# Designing a nanobody against flavin mononucleotide-binding protein

The target is flavin mononucleotide-binding protein: MIRDLNKKECLKMLSENYIGHLAYVYNNSPFVIPITYYYDQKNITVIGYSGEGHKTKALRLNNAIALEVCEIQSINNWQSILIQGTFHELDGATAKYQLHQFSLGVKKLVSKKEDKDLNFINEFSGKVNFEAVPIVYILKIEEITGKIRKPI

The starting nanobody, numbered sequentially along its chain, is: QVQLVESGGGLVQAGGSLRLSCAASGFGVGFRYKGWYRQAPGKEREFVAAISASGRSTYYADSVKGRFTISRDNAKNTVYLQMNSLKPEDTAVYYCAVVIRNRSSQEFFFLYWGQGTQVTVSS

The predicted pose of the binder on its target:
Amino acid sequence: MIRDLNKKECLKMLSENYIGHLAYVYNNSPFVIPITYYYDQKNITVIGYSGEGHKTKALRLNNAIALEVCEIQSINNWQSILIQGTFHELDGATAKYQLHQFSLGVKKLVSKKEDKDLNFINEFSGKVNFEAVPIVYILKIEEITGKIRKPI
Amino acid sequence: QVQLVESGGGLVQAGGSLRLSCAASGFGVGFRYKGWYRQAPGKEREFVAAISASGRSTYYADSVKGRFTISRDNAKNTVYLQMNSLKPEDTAVYYCAVVIRNRSSQEFFFLYWGQGTQVTVSS
Repeated sequence: MIRDLNKKECLKMLSENYIGHLAYVYNNSPFVIPITYYYDQKNITVIGYSGEGHKTKALRLNNAIALEVCEIQSINNWQSILIQGTFHELDGATAKYQLHQFSLGVKKLVSKKEDKDLNFINEFSGKVNFEAVPIVYILKIEEITGKIRKPI
Repeated sequence: QVQLVESGGGLVQAGGSLRLSCAASGFGVGFRYKGWYRQAPGKEREFVAAISASGRSTYYADSVKGRFTISRDNAKNTVYLQMNSLKPEDTAVYYCAVVIRNRSSQEFFFLYWGQGTQVTVSS
């Protein structure tokens, strides 16, 4: 049985996960990469953190994105959401605040789901404290859809 | 933190026109889909119009198509609803909202809305 997810189900799935596949466009070609994210329920935005690279160059030229988040148990037991929206780079105090929210949020979610010590959060915090400033961004959600498949 | 402030409502004769404005402020509110909803006395709040972040896509309820036009000025973080050929059934409180689109259902989920502005259309 396949059906659409409703609003609550889509937002729940977005809020409970922290890995998704980010799609962007460069020179009319699509690219898809995994990212770690945190869903900010208060502002209905997705927080991310990145170094300089192909992704950030591309998104400065064309800020259209899609983000896919899925949970797959088997061929007939899965659910996924697709978000479409826009990329926005942050700076200054706003970037610092949002990176802090990202770090706290992801740490809590990973501890809950994976039951393990999370040194990668400390790596993000360490980079923020160095002279090389990381790129903090948000994804503003414009569209969301979701589907679920369950065994009969 | 997010504020949506509607203005431009009032009393108008049937066949007349009004232009509503919505000034938006707060973190994350800029460059988002915006919409207008309305609620008549004793009725559910209903969708009127929506506009994409860029302004390139617009959406209208069937009851207002051809009479109402949604637009935006992103430099001012302001959304407008031009209402022409007004009818008594357009009488309602009009709310500005930040929305997201559900592509599967073609509906809009609202995230925030303002205090509203009264529009009264007399015959």

However plausible they look, all structures and binding effects here are computed, not measured.

## The CDR loops along the target's strands

What happens when the binder takes the CDR3 edit serine 104 to phenylalanine?

Result: Predicted affinity falls sharply, and the starting design remains the current lead. Binder Ser104 only grazes target Asp4 and Thr145. The mutant cannot be placed reliably on the target, so there are no new contacts to inspect, but a large ring may be hard to fit here.

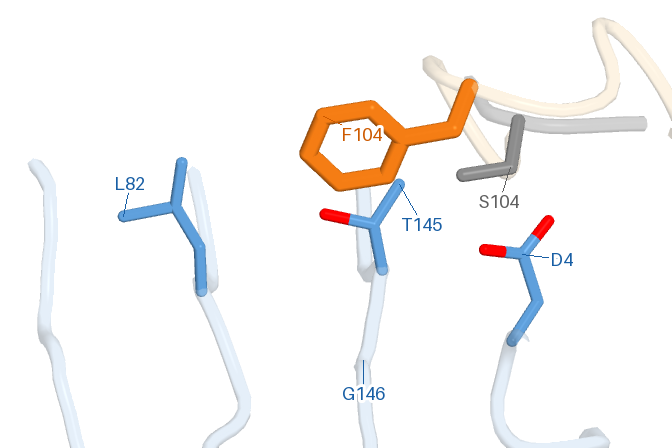
Serine 104 to phenylalanine is overlaid on the earlier design's pose, with the old side chain gray, the new one orange, and target Asp4, Leu82, Thr145 and Gly146 blue. Here and below, any dashes link polar atoms that lie close in one sampled model; the discussion ignores those that don't recur across predictions.

How does the binder fare with glycine 30 to glutamine in CDR1 and alanine 53 to histidine in CDR2?

Result: This mutant is far less likely to bind, by the model, and is set aside. In the current lead, the Gly30 backbone hydrogen-bonds to target Lys140, while binder Ala53 brushes target Glu142. No dependable complex emerges for the mutant. Either larger side chain could crowd the target's strand.

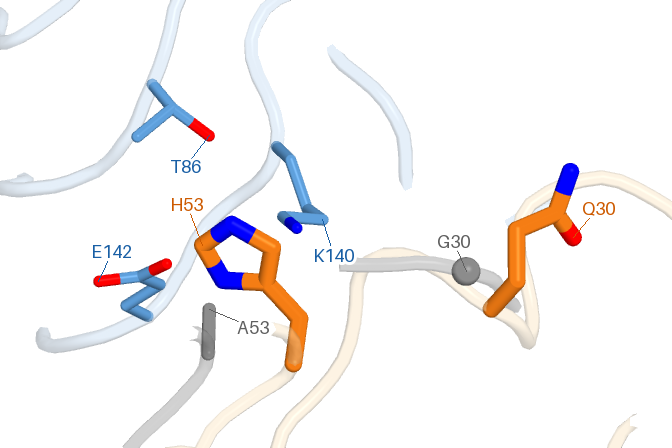
Glycine 30 to glutamine and alanine 53 to histidine appear with target Thr86, Lys140 and Glu142.

What does phenylalanine 31 to leucine do in CDR1?

Result: Predicted affinity rises, and the mutant becomes the current lead. Leucine keeps the position hydrophobic while shedding the aromatic ring. Both residues make only glancing contact with target Lys140, so the contacts do not explain the gain.

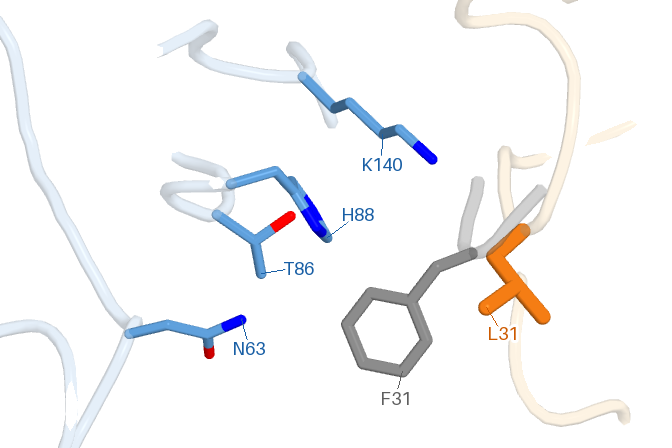
Phenylalanine 31 to leucine is shown near target Asn63, Thr86, His88 and Lys140.

What follows from combining glycine 30 to methionine in CDR1 with arginine 103 to leucine in CDR3?

Result: The pair is expected to reduce affinity greatly, and neither edit is kept. In the current lead, Gly30 bonds to target Lys140, and Arg103 hydrogen-bonds to target Gln84 while resting against Glu143. The mutant's placement is uncertain. Leucine lacks arginine's charge and side-chain hydrogen bonds, but methionine's bulk could also be responsible.

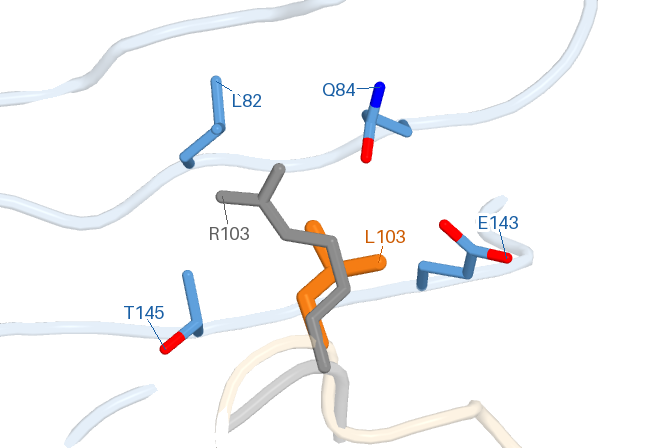
Arginine 103 to leucine is drawn with target Leu82, Gln84, Glu143 and Thr145.

How do asparagine 102 to lysine and leucine 111 to isoleucine, both in CDR3, affect the design?

Result: Predicted affinity drops steeply, so the current lead stands. Binder Asn102 lightly touches target Ile144 and Thr145, and binder Leu111 nestles against the target's hydrophobic Leu11 and Ile44. One edit adds length and charge, and the other moves a branch toward the backbone. With no trustworthy structure for the mutant, their roles remain unresolved.

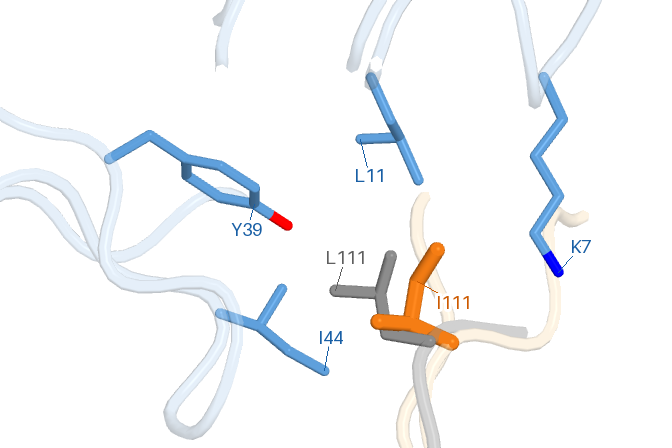
Leucine 111 to isoleucine appears among target Lys7, Leu11, Tyr39 and Ile44.

## CDR3 around target Ile144

What is the effect of phenylalanine 109 to tryptophan in CDR3?

Result: Predicted affinity rises sharply, and Trp109 joins Leu31 in the current lead. Binder Phe109 lies against target Lys7 and Ile144. Tryptophan keeps those partners and also reaches target Asn6 and Cys10, while binder Arg103 gains a backbone-to-backbone hydrogen bond with target Ile144. The broader ring probably fills the space between the target's helix and strand more completely, which may steady the loop.

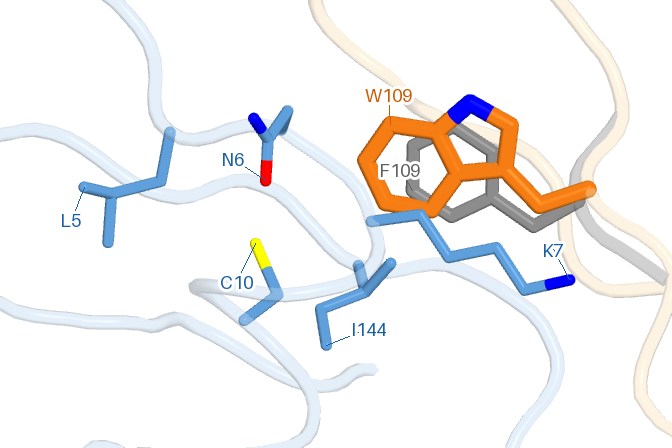
Phenylalanine 109 to tryptophan is shown with target Leu5, Asn6, Lys7, Cys10 and Ile144.

What happens with arginine 101 to lysine in the same loop?

Result: Predicted affinity is essentially unchanged, and the current lead keeps arginine. Either residue pairs its backbone with those of target Glu142 and Ile144 and leans on Glu143. Main-chain hydrogen bonds need no particular side-chain tip, which may explain the tolerance.

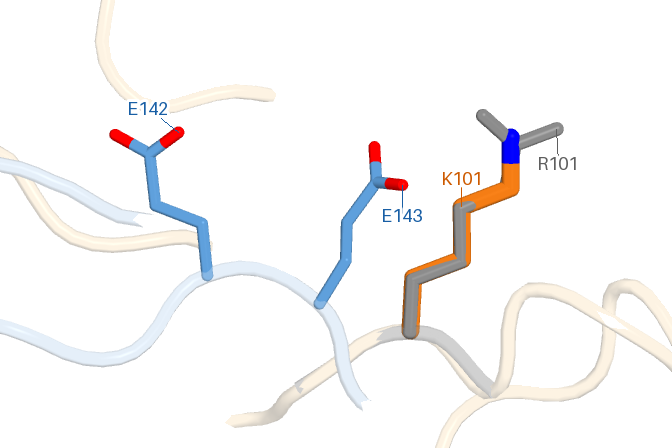
Arginine 101 to lysine is drawn beside target Glu142 and Glu143.

How does the next CDR3 position respond to asparagine 102 to leucine?

Result: By the model, the mutant is much less likely to bind, and it is dropped. Binder Asn102 skims target Leu5, Ile144 and Thr145, whereas leucine skims only Ile144. Binder Tyr33 and Ile100 gain contacts with target Glu143, but binder Val2 leaves target Asn43 and Ile44, and binder Val98 also leaves Ile44. The compact polar amide may help set the loop's shape, so that replacing it shifts the wider interface.

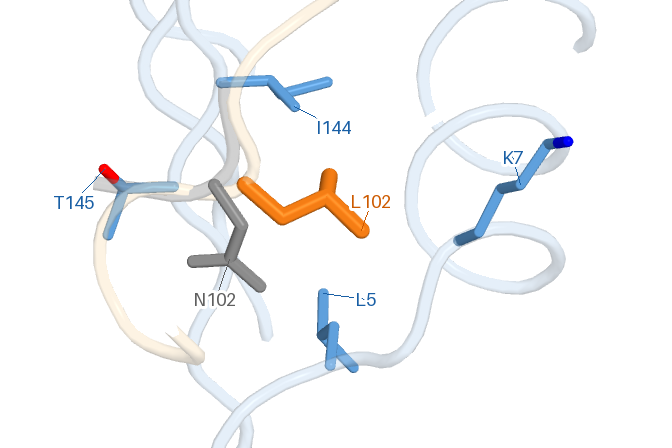
Asparagine 102 to leucine appears with target Leu5, Lys7, Ile144 and Thr145.

## The CDR1 aromatics and the flanks of CDR3

What comes of phenylalanine 27 to leucine together with tyrosine 33 to glutamate in CDR1?

Result: Predicted affinity falls a long way, leaving the current lead in place. Binder Phe27 sits against target Asn43, Leu90, Thr94, Gln98 and Ile138, and leucine retains all but Leu90. Binder Tyr33 rests on target Glu142, whereas glutamate finds no lasting partner.

Binder Arg101 also loses touch with target Glu143, though binder Val2 gains a backbone bond to target Lys42 and binder Arg32 meets target Ile44. Repulsion between glutamates and thinner packing at position 27 are both plausible causes.

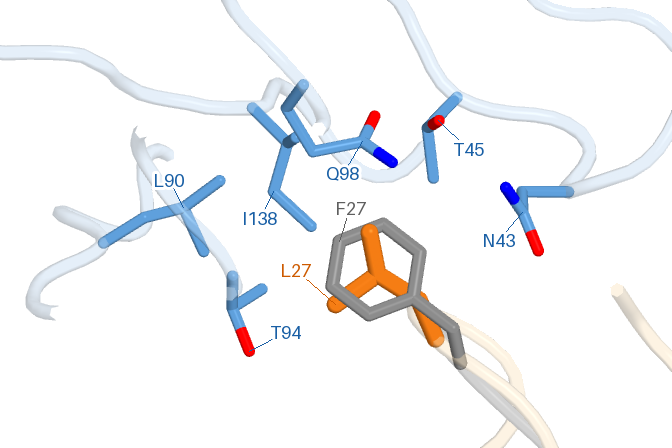
Phenylalanine 27 to leucine is shown among target Asn43, Leu90, Thr94, Gln98 and Ile138.

What does the CDR3 edit leucine 111 to isoleucine do on its own?

Result: It is expected to reduce affinity and is not adopted. Leucine spans target Leu11 and Ile44, but isoleucine reaches only Ile44. Binder Val2 and Val98 lose their packing around target Ile44, while binder Arg32 gains a bond to target Asn43 and binder Ile100 meets target Glu143. Since these side chains have the same composition, shape appears to matter at this hydrophobic patch.

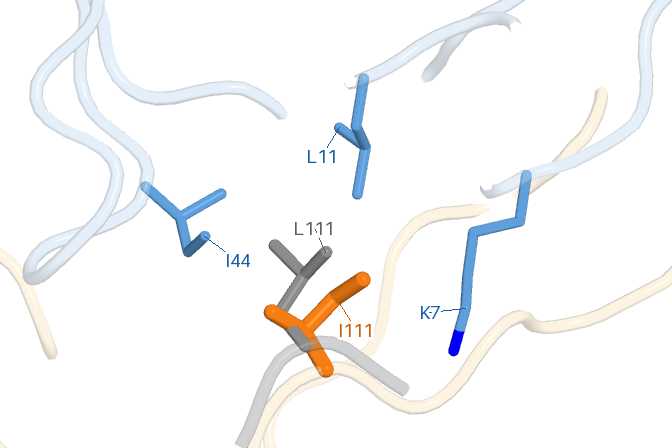
Leucine 111 to isoleucine is drawn with target Lys7, Leu11 and Ile44.

How does asparagine 102 to arginine in CDR3 turn out?

Result: Predicted affinity falls heavily, and asparagine stays. In place of asparagine's light contacts, arginine hydrogen-bonds to the backbone of target Leu5, and binder Arg32 gains packing against target Ile44. These additions do not explain the loss. Perhaps a long, charged side chain costs more to accommodate here than its hydrogen bond repays.

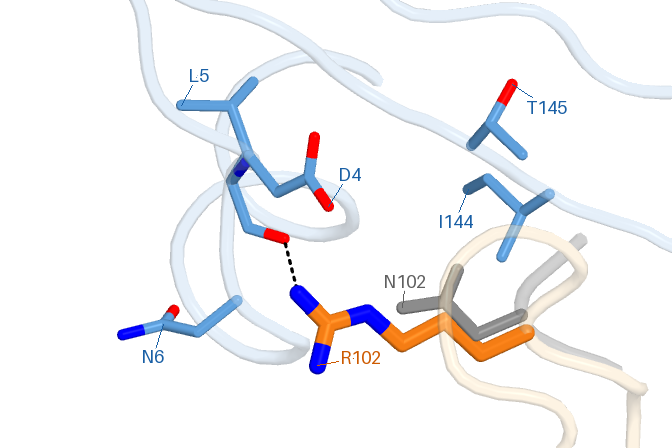
Asparagine 102 to arginine appears near target Asp4, Leu5, Asn6, Ile144 and Thr145.

What happens when CDR3 takes both arginine 101 to tryptophan and phenylalanine 110 to tyrosine?

Result: The mutant is more likely to bind, by the model, and both edits enter the current lead. Binder Trp101 preserves the backbone pairing with target Glu142 and Ile144 and the packing against Glu143. Binder Tyr110 preserves the backbone bond to target Lys7.

Nearby, binder Asn102 gains a hydrogen bond to the target's Ile144 backbone as binder Arg103 loses its own, and binder Ser104 settles against target Asp4. The loop may be seated better, but neither edit can be credited alone.

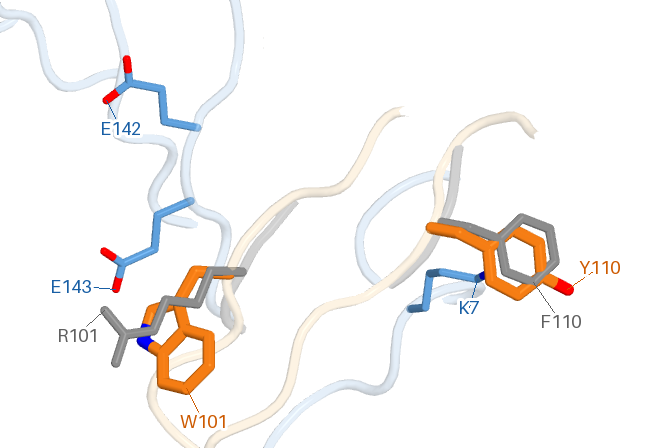
Arginine 101 to tryptophan and phenylalanine 110 to tyrosine are shown with target Lys7, Glu142 and Glu143.

## Around target Lys140, Lys7 and Ile44

What is the effect of glycine 30 to serine in CDR1?

Result: Predicted affinity holds about level, and the current lead retains glycine. Serine keeps the backbone hydrogen bond to target Lys140 and adds a side-chain bond to it. That bond may merely replace bonds to water, giving little net benefit.

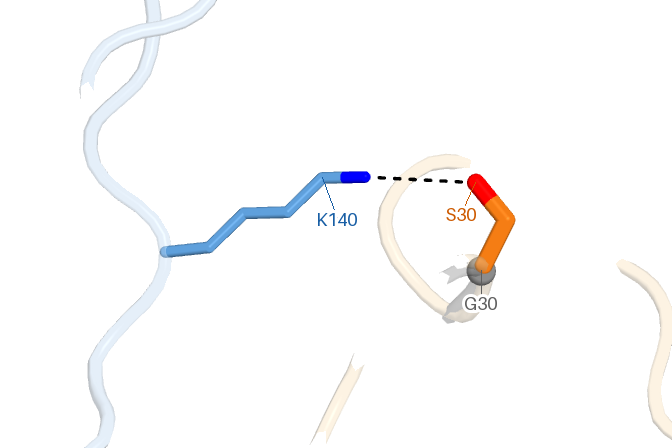
Glycine 30 to serine is drawn beside target Lys140.

How does CDR1 respond to arginine 32 to histidine?

Result: The mutant is about as likely to bind, by the model, and is not carried forward. Arginine bonds to the backbones of target Ile44 and Ile141 and lies along Lys140. Histidine instead bonds to the target's Asn43 backbone and rests on Ile44.

The backbone bond to target Lys140 passes from binder Gly30 to Leu31, which also meets target His88, and binder Val2 bonds to target Lys42. The new arrangement seems to offset what is lost.

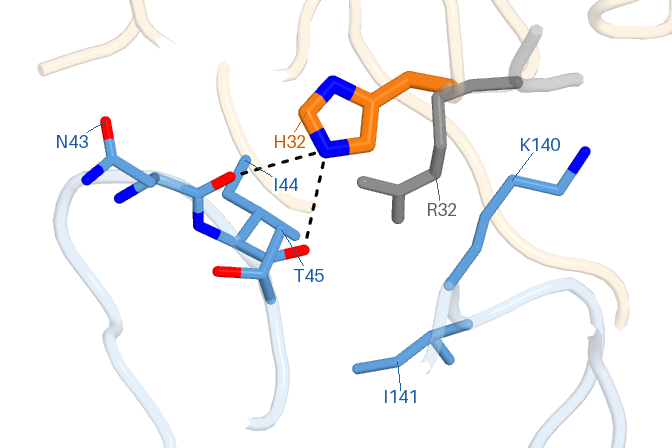
Arginine 32 to histidine appears with target Asn43, Ile44, Thr45, Lys140 and Ile141.

What does tyrosine 110 to tryptophan do in CDR3?

Result: Little change in affinity is expected, and tyrosine stays in the current lead. Both residues hydrogen-bond to target Lys7 through their backbone, as phenylalanine does, while this mutant loses the contact between binder Val2 and target Ile44. The larger ring finds no additional partner, which may be why it offers no advantage.

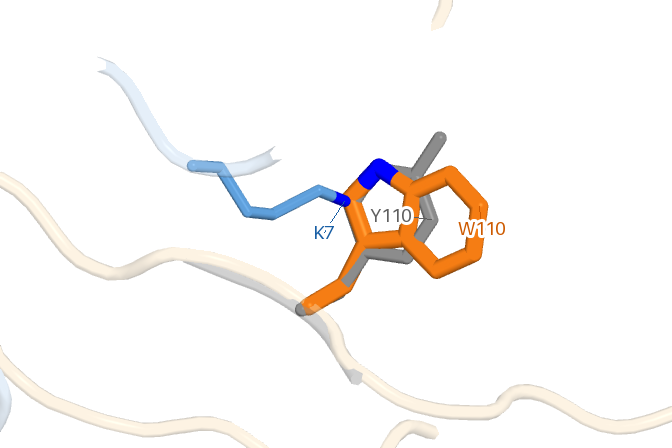
Tyrosine 110 to tryptophan is shown next to target Lys7.

How does the binder fare with phenylalanine 27 to glutamine and tyrosine 33 to arginine in CDR1?

Result: Predicted affinity falls, and both edits are discarded. Glutamine touches and hydrogen-bonds to target Gln98 but gives up the ring's contacts with Asn43, Leu90, Thr94 and Ile138. Despite its complementary charge, binder Arg33 only grazes target Glu142, where tyrosine packs. Lost aromatic packing at either position could account for the decline.

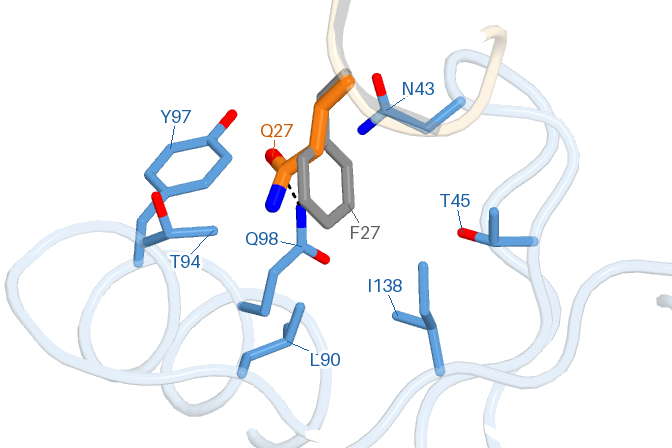
Phenylalanine 27 to glutamine is drawn among target Asn43, Leu90, Thr94, Gln98 and Ile138.

What follows from leucine 111 to serine in CDR3?

Result: This edit is expected to reduce affinity substantially, so leucine remains. Serine still meets target Ile44 but misses Leu11. Binder Val2 loses target Ile44, and binder Ile100 trades target Glu142 for Glu143. A small polar side chain probably covers the hydrophobic patch poorly, and the loss of target Leu11 echoes the isoleucine mutant.

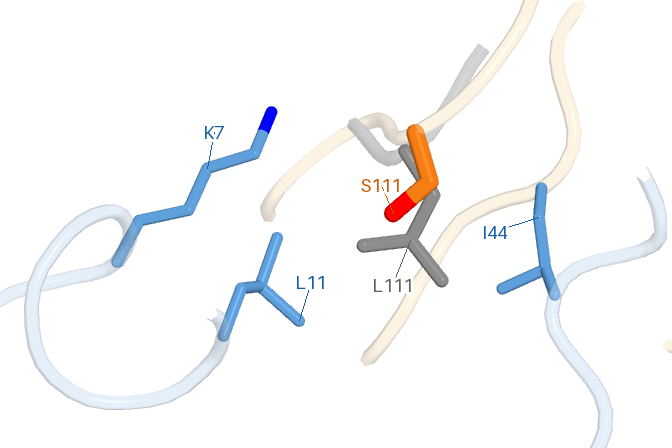
Leucine 111 to serine appears with target Lys7, Leu11 and Ile44.

What comes of leucine 31 to tyrosine in CDR1 with alanine 53 to threonine in CDR2?

Result: By the model, this mutant is less likely to bind, and the current lead is unchanged. Where leucine brushes target Lys140, tyrosine presses against Ile44, Lys140 and Ile141 and bonds to the Ile44 backbone. Binder position 53 has no persistent target contact before or after.

Binder Gly30 loses its bond to target Lys140, binder Arg32 exchanges its bond to target Ile44 for a salt bridge with Glu142, and binder Phe27 trades target Leu90 for Thr45. Tyrosine may gain its contacts at its neighbours' expense, though threonine could also contribute.

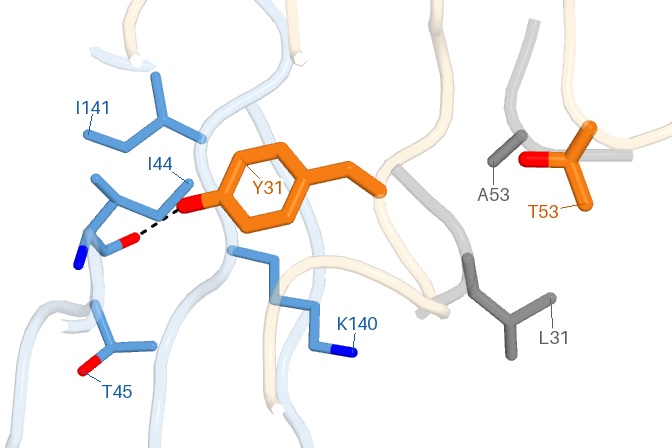
Leucine 31 to tyrosine and alanine 53 to threonine are shown with target Ile44, Thr45, Lys140 and Ile141.

## The whole interface

The best design carries phenylalanine 31 to leucine, arginine 101 to tryptophan, phenylalanine 109 to tryptophan and phenylalanine 110 to tyrosine. Its predicted affinity is far above the starting design's, and its interface is modelled with confidence.

Its sequence is: QVQLVESGGGLVQAGGSLRLSCAASGFGVGLRYKGWYRQAPGKEREFVAAISASGRSTYYADSVKGRFTISRDNAKNTVYLQMNSLKPEDTAVYYCAVVIWNRSSQEFWYLYWGQGTQVTVSS

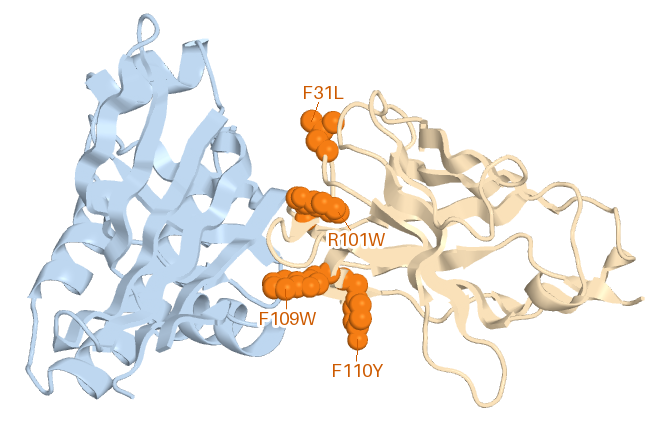
The final complex shows the target in pale blue and the binder in pale orange, with side chains that differ from the start as orange spheres.

The predictions favor a CDR3 that pairs its backbone with the target's strand at Glu142 and Ile144, supported by hydrophobic Ile100 and by Arg103, which engages target Gln84 and Glu143. The clearest gain comes from a broad aromatic at binder position 109, reaching from that strand to the target's helix. Position 111 does best with leucine, spanning target Leu11 and Ile44, and position 102 with compact, polar asparagine. Binder Trp101 and Tyr110 are favored as a pair, although both positions tolerate some variation.

In CDR1, the predictions favor aromatics at 27 and 33, glycine or serine at 30, leucine at 31, and arginine or histidine at 32 to bond with the target's backbone. They argue against phenylalanine at 104, leucine or arginine at 102, and isoleucine or serine at 111. Long side chains at 30, tyrosine at 31 and glutamate at 33 also look unpromising, though that evidence comes only from combined edits.